# Varying a nanobody against an iron-chelate-transporting ATPase

The target was an iron-chelate-transporting ATPase from Spirochaetales, or possibly one domain of it. Its binding site was largely helical, with acidic side chains lying beside hydrophobic ones.

Target sequence: MEADVRLSVERLTVGYHGKAVLSEICFSVHKGELFTLVGPNGSGKTTLLKALAGLTQPISGTILLDSKPITSYLSYERASKIGYVAQASSIHWPFTVYELVSQGRFPSRGWFGNERQEDRIAVEEALEITDLSGYRERLVTELSGGELQRVLIARSLAQKPELLILDEPISHLDIRYQITTMELLQKLISQGLSAVISLHDLNLASLYASTMSLVAKGCIVKHGTVQEVLRPEILQEAYTIDVEVTPHPEHPNLPMIYYHRQR

Starting nanobody: EVQLLESGGGEVQPGGSLRLSCAASGFTFSDYAMHWYRQAPGKQREWVSTIARKGKIFYAESVKGRFTISRDNAKNTLYLQMSSLRAEDTAVYYCARGFVIFPSSTVWGQGTLVTVKP

Co-folded model of the target and the binder:
Amino acid sequence: MEADVRLSVERLTVGYHGKAVLSEICFSVHKGELFTLVGPNGSGKTTLLKALAGLTQPISGTILLDSKPITSYLSYERASKIGYVAQASSIHWPFTVYELVSQGRFPSRGWFGNERQEDRIAVEEALEITDLSGYRERLVTELSGGELQRVLIARSLAQKPELLILDEPISHLDIRYQITTMELLQKLISQGLSAVISLHDLNLASLYASTMSLVAKGCIVKHGTVQEVLRPEILQEAYTIDVEVTPHPEHPNLPMIYYHRQR
Amino acid sequence: EVQLLESGGGEVQPGGSLRLSCAASGFTFSDYAMHWYRQAPGKQREWVSTIARKGKIFYAESVKGRFTISRDNAKNTLYLQMSSLRAEDTAVYYCARGFVIFPSSTVWGQGTLVTVKP
Repeated sequence: MEADVRLSVERLTVGYHGKAVLSEICFSVHKGELFTLVGPNGSGKTTLLKALAGLTQPISGTILLDSKPITSYLSYERASKIGYVAQASSIHWPFTVYELVSQGRFPSRGWFGNERQEDRIAVEEALEITDLSGYRERLVTELSGGELQRVLIARSLAQKPELLILDEPISHLDIRYQITTMELLQKLISQGLSAVISLHDLNLASLYASTMSLVAKGCIVKHGTVQEVLRPEILQEAYTIDVEVTPHPEHPNLPMIYYHRQR
Repeated sequence: EVQLLESGGGEVQPGGSLRLSCAASGFTFSDYAMHWYRQAPGKQREWVSTIARKGKIFYAESVKGRFTISRDNAKNTLYLQMSSLRAEDTAVYYCARGFVIFPSSTVWGQGTLVTVKP
């Protein structure tokens, strides 16, 4: 394995209740990379992401994390290396932001363990890098969806992960929070974190992805740079709709996608 | 390139004081947490103190009340003021750049030796 590969996926078949949803998947995620999955709803992105996080067992194939099979890690080791961030949903218990982020330390500290200085530092760093220090004592039940999503990202960072896996973390947010969340992810990548993210919005994916895989029809249709993947013929095949692709007006080497009204 | 250069080590009597400095270059100093670690002969490297990007400070219990960490972002310099030194403080002291939450990205200095003579 190359020394700069964070995650390697070889001939992976994933599914649900034993029925394959994606078959013979191959790709790599490099250290410091924002790897983006795009594709139609129901294409199997969530099923894939859960398998990559070690939360479900693939039907066949191999997932290597830092050149070691993901199945060879103990559960608490895996939980410390991989942060899984689902789309935020309601949290009904009135944790403070500090309390919720502190849950990221429980796998290494234990359910009843005392807070160590390392735990306090990790939580404070997670709050600072996500710009949540001012929210420390706020109740999570009082937060907007975008604020809550940011707290959940901070909780995953407190685990001290090497890889974040984010399952449509912004699809439910207004545009302001979508942009600020993607900017946060870029900041995290610049600190050396690797991430795999599924995105619905192709234009946001174009602006922020390091590399991209388009998932459709039970497979990865195309993998590569944003420019290699976001092409009209590829998008038209995968989404079964006509689209246009033009250079982005401020970033001319990046594609911008627009749609036609149906006749 | 990222560089961290420690200085200020030396020999001191028990109860004495030293001030360590770490000159940083090759990165935006104010964007990072900075740390001091130490390694005594035959021991593992141990965490001593952290100053966060926005100034929050943490100390190991063994040095709390005796050591003061500080940073000067205008001079790209990290400091460790050590007082009431004890024999067990004898170690090579290392400056480190990074975040506890991103341990694999930590950059280390070469270290400066502090010797507390009995």

Residues are numbered sequentially along each chain. At the start, the binder's CDR2 lay along the target helix from Q117 to E128, while CDR3 reached from that helix to target L157, K160, Q191 and L193. Nothing here was measured; every structure and outcome is a prediction.

## 1. F99->Y

The F99->Y variant, set against the starting design, was predicted to be a roughly equivalent binder. In CDR3, tyrosine kept phenylalanine's contacts with target E125 and Q191 and added I129. The site appeared to tolerate the extra hydroxyl without rewarding it, and the starting design stayed.

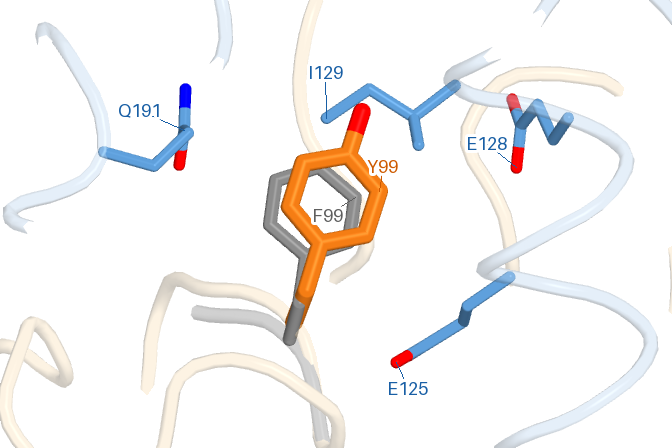
F99->Y near target E125, I129 and Q191, with the old side chain gray, the new one orange and target residues blue. Throughout, dashed lines are the polar contacts of just the one model drawn; the description keeps to bonds found in a majority of the models.

## 2. A52->L and F102->I

One would expect the variant with A52->L and F102->I to bind far more tightly than the starting design. In CDR2, alanine had only grazed target E128, whereas leucine lay against E124, E125 and E128, probably using the nonpolar stems of these glutamates. In CDR3, isoleucine kept target Q191 but exchanged I129, L157 and L193 for L188. Neither mutation could be credited alone, and both were carried forward.

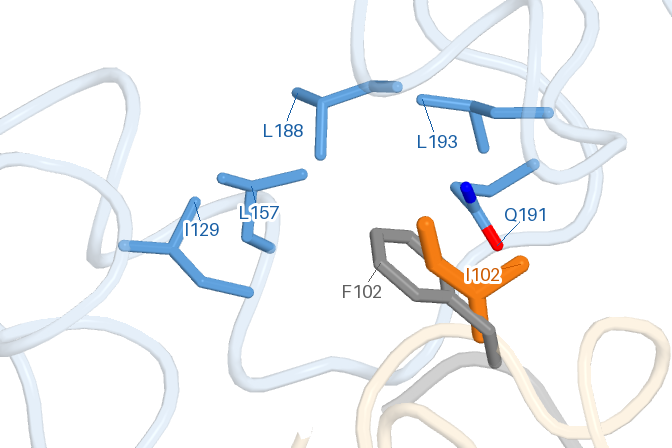
F102->I among target I129, L157, L188, Q191 and L193.

## 3. F58->L and I102->Q

For F58->L with I102->Q, the model expected binding to fall sharply. Leucine in CDR2 still met target I121 and E124, but glutamine left target L188 and Q191 for E162. The nanobody shifted, and its Y59 lost a backbone hydrogen bond to target Q117. A polar amide may have suited the surface around L188 poorly, though losing the ring at binder position 58 could also have mattered. Both mutations were dropped.

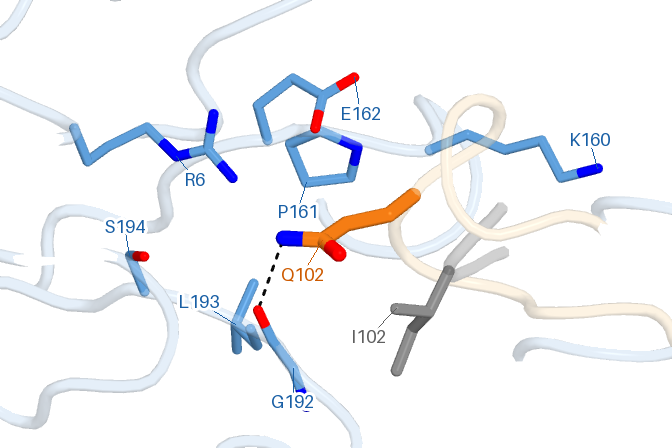
I102->Q with target K160, E162, G192 and L193.

## 4. R97->H and F99->N

The predicted verdict on R97->H with F99->N, both in CDR3, was that binding worsened. Histidine gave up arginine's marginal contact with target Q191. Asparagine stayed against target E125 and I129 and hydrogen-bonded to Q191, while binder Y32 lost its own bond to that residue. A small amide may have been a poor substitute for an aromatic face, but the two effects were not separated. Neither mutation was kept.

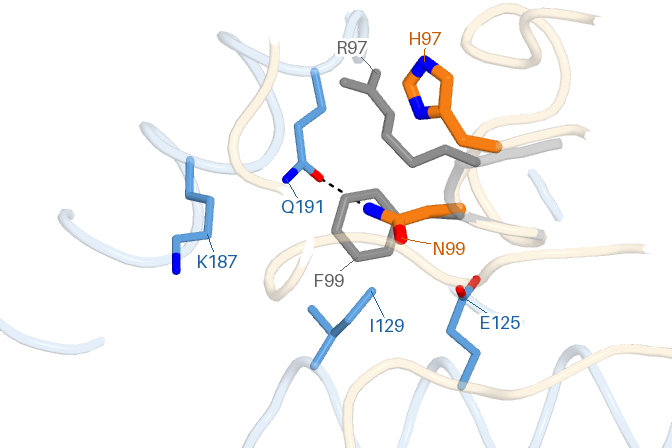
R97->H and F99->N with target E125, I129, K187 and Q191.

## 5. A33->T

Per the model, binding after A33->T moved upward relative to the best design so far. This CDR1 alanine had scarcely reached target E125, and threonine formed a hydrogen bond with it. A short hydroxyl donor suits a nearby carboxylate, which plausibly outweighed the loss of a salt bridge between binder R53 and target D131. The mutation was carried forward.

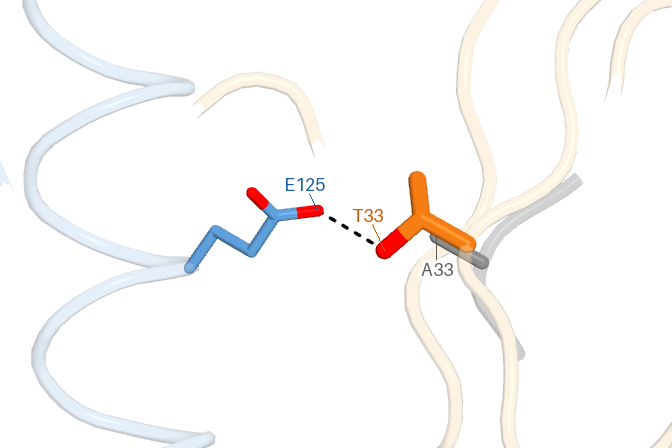
A33->T beside target E125.

## 6. D31->L and I101->F

The binder with D31->L and I101->F was predicted to underperform the best design so far by a wide margin. CDR1 position 31 stayed at the fringe of the interface. In CDR3, isoleucine had nestled among target A122, A126, I129 and L157, with a backbone hydrogen bond to E125. Phenylalanine lost that bond and both alanines, reaching target L188 and L193 instead, which suggests the ring did not fit the same space. The pair was discarded.

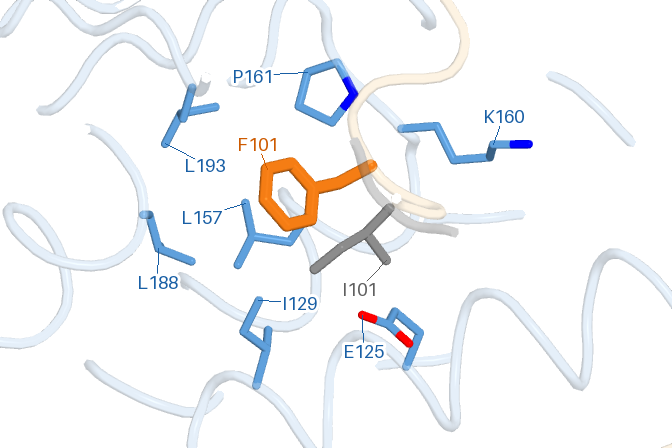
I101->F among target E125, I129, L157, L188 and L193.

## 7. F58->V

The F58->V variant, set against the best design so far, was a weaker binder in the model. Phenylalanine had spanned target I121 and E124, but valine reached only I121. Binder T50 and L52 gained contact with I121 as framework W47 lost it. Valine was probably too short to cover this stretch of helix, and F58 stayed.

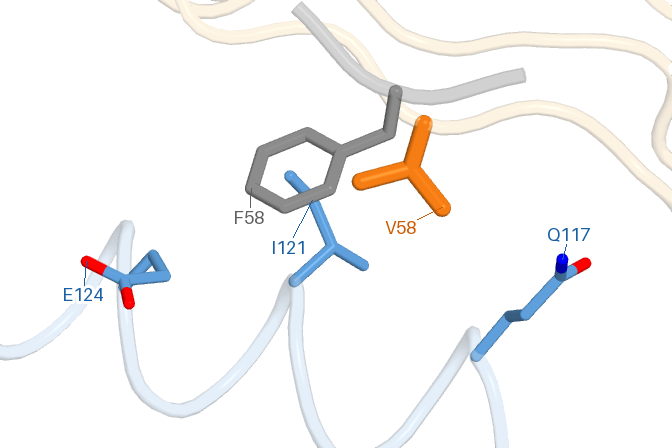
F58->V beside target Q117, I121 and E124.

## 8. Y32->F and Y59->A

One would expect the variant with Y32->F and Y59->A to bind about as tightly as the best design so far. In CDR1, phenylalanine lost the hydrogen bond to target Q191 but still rested against it. In CDR2, alanine preserved the bond to target Q117, since a backbone hydrogen bond needs no particular side chain. Neither mutation was adopted.

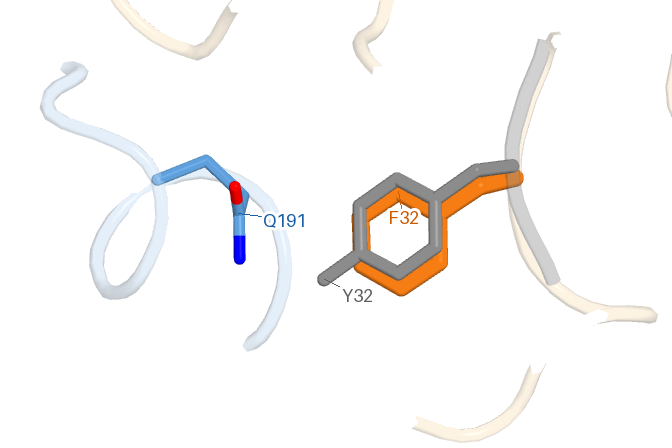
Y32->F beside target Q191.

## 9. L52->Y and K56->E

For L52->Y with K56->E, the model expected binding to fall steeply. Tyrosine retained leucine's glutamate contacts and added a hydrogen bond to the backbone of target I121. The charge reversal in CDR2 replaced a salt bridge to target E124 with one to R120, and binder T33 lost its bond to target E125. Another negative charge beside this acidic helix may have been costly, as may tyrosine's bulk. Both were set aside.

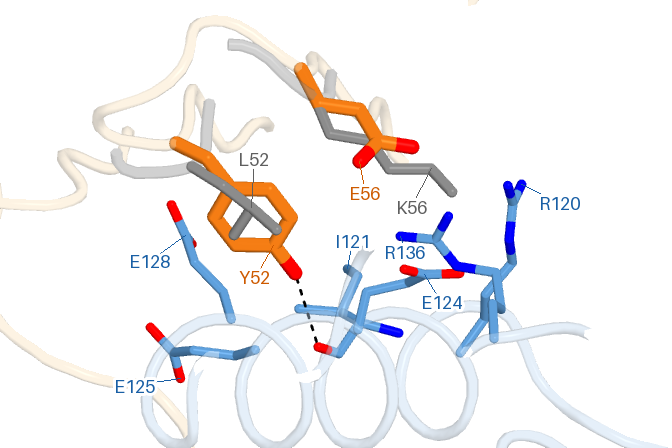
L52->Y and K56->E with target R120, I121, E124, E125 and E128.

## 10. R97->Y and S105->D

The computed verdict on R97->Y with S105->D was weaker binding. These CDR3 residues had both touched target Q191, the arginine only faintly, and neither replacement made a lasting contact with the target. Binder Y32 also lost its hydrogen bond to Q191, so this edge of the interface seemed to loosen. The mutations were not kept.

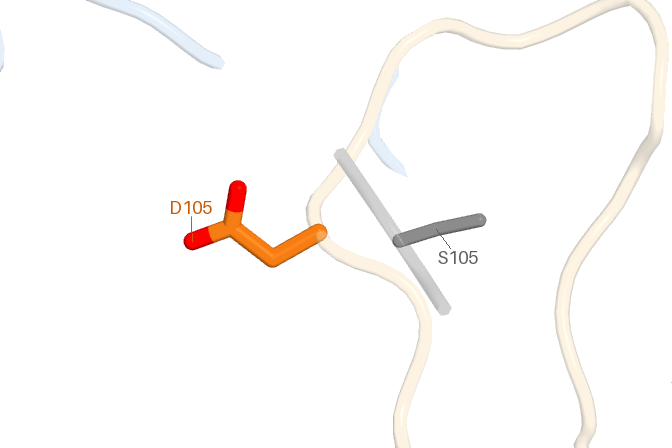
S105->D, with the old binder laid onto the new pose and no target residue close enough to be drawn.

## 11. V100->W and I102->M

Per the model, binding after V100->W and I102->M rose above that of the best design so far. In CDR3, tryptophan kept valine's contacts with target I121 and A122 and its backbone bond to E125. It also reached target E118 and K160 and hydrogen-bonded to the E118 backbone. Methionine traded target L188 and Q191 for L193. The indole's broad face and NH donor offer a plausible explanation, although methionine may have contributed. Both were carried forward.

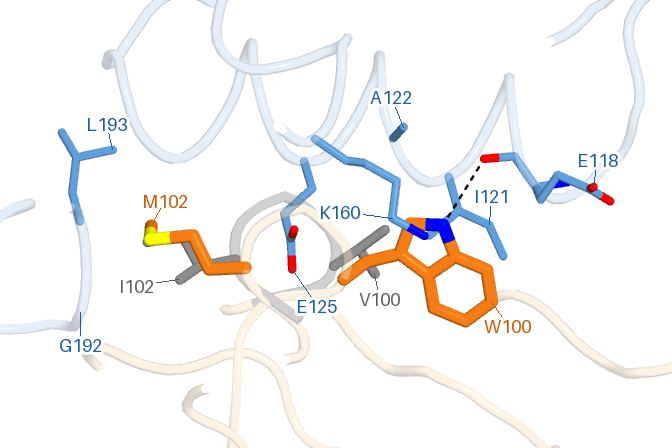
V100->W and I102->M with target E118, I121, A122, K160 and L193.

## 12. F58->L and M102->W

The binder with F58->L and M102->W fell far short of the best design so far in predicted binding. Leucine held target I121 but lost E124, while tryptophan left target L193 for R6, E162 and G192. The nanobody moved on the target, as in design 3. Both designs contained F58->L, so the cause could lie at either binder position. Neither mutation was retained.

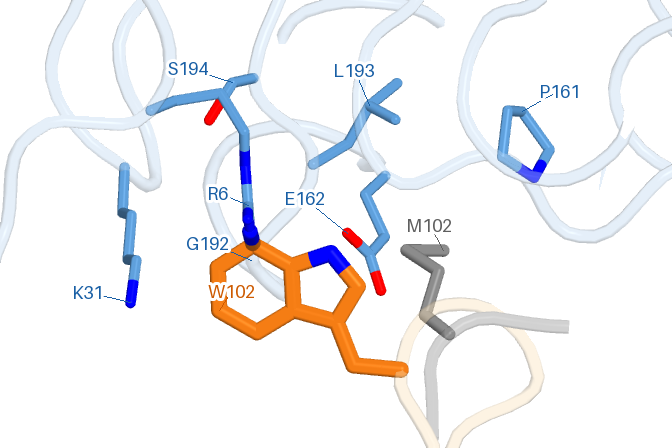
M102->W with target R6, E162, G192 and L193.

## 13. I101->V

The I101->V variant, set against the best design so far, was modelled as about an equivalent binder. Valine no longer reached target A126 or I129, but kept A122, L157, K160 and the backbone bond to E125. A smaller branched side chain apparently sufficed while the backbone stayed anchored. The binder kept I101.

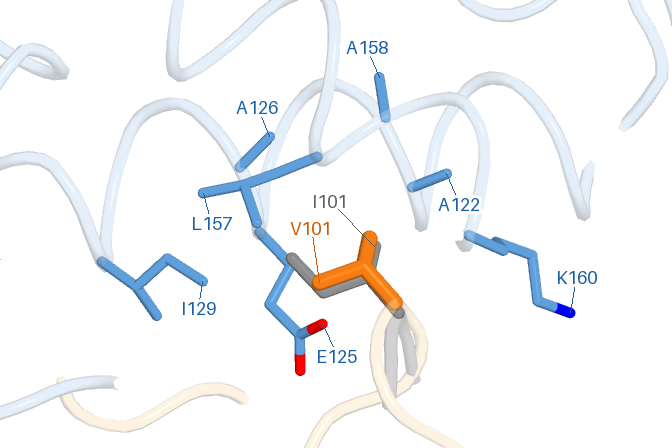
I101->V among target A122, E125, A126, I129, L157 and K160.

## 14. F99->W

One would expect the F99->W variant to bind more weakly than the best design so far. Tryptophan kept the contacts with target E125, I129 and Q191 and added a hydrogen bond to Q191. However, binder D31 lost its links to target K187 and Q191, and binder R53 lost contact with target I129. The larger ring may have crowded its neighbours, and F99 stayed.

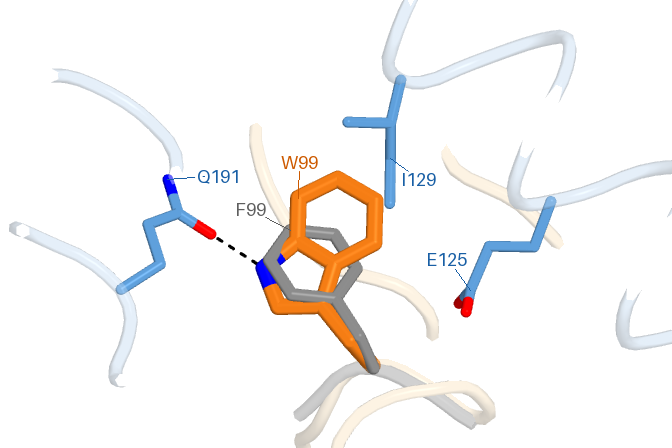
F99->W beside target E125, I129 and Q191.

## 15. T33->K and K56->L

For T33->K with K56->L, the model expected a large fall in binding. It could not place this nanobody reliably, so there were no new contacts to explain the result. The mutations removed the hydroxyl that had bonded to target E125 and the charge that had paired with target E124, and either loss might have mattered. Both were rejected.

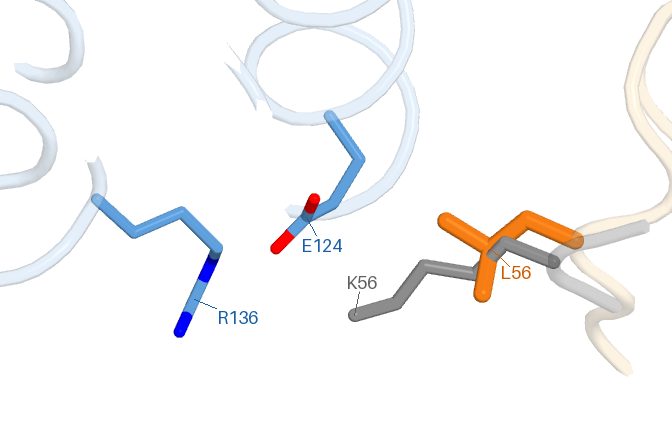
K56->L with target E124 and R136.

## The best design and what the target wants

Design 11 was the best overall, carrying A33->T, A52->L, V100->W and F102->M relative to the start. It was predicted to bind far better than the starting nanobody, and its interface was modelled with confidence.

Final nanobody: EVQLLESGGGEVQPGGSLRLSCAASGFTFSDYTMHWYRQAPGKQREWVSTILRKGKIFYAESVKGRFTISRDNAKNTLYLQMSSLRAEDTAVYYCARGFWIMPSSTVWGQGTLVTVKP

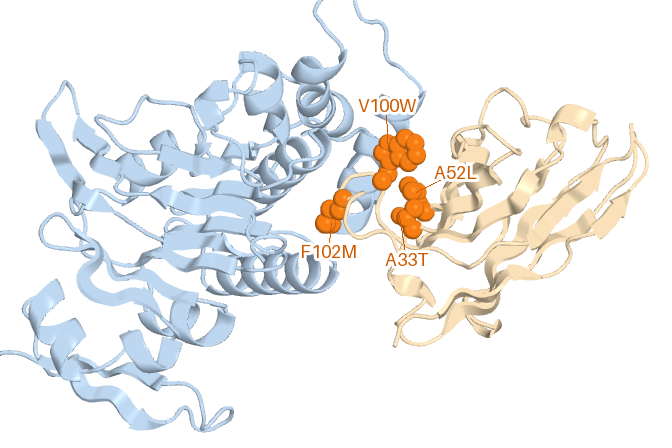
The final complex, with the target pale blue, the binder pale orange and the side chains that differ from the start as orange spheres.

The predictions favored covering the target's acidic helix with nonpolar side chains and a few well-placed polar partners. The clearest evidence came from single mutations, which supported threonine at binder position 33, facing target E125, and phenylalanine at 58, across target I121 and E124. The best design also laid binder L52 against the glutamates, while its R53 paired with target E128 and D131 and its K56 with target E124.

In CDR3, the predictions favored phenylalanine or tyrosine at 99 and isoleucine or valine at 101, with the backbone of 100 and 101 bonded to target E125. Tryptophan at 100 and a medium-sized hydrophobic residue at 102 also fared well, though, like L52, only in paired mutations.

The predictions argued against valine at binder position 58 and tryptophan at 99. Less certainly, because they came in pairs, they also argued against a ring at 101, glutamine or tryptophan at 102, and removing the positive charge at 56. Several designs gained a hydrogen bond or salt bridge yet lost predicted affinity, so each new contact is best weighed against those it displaces.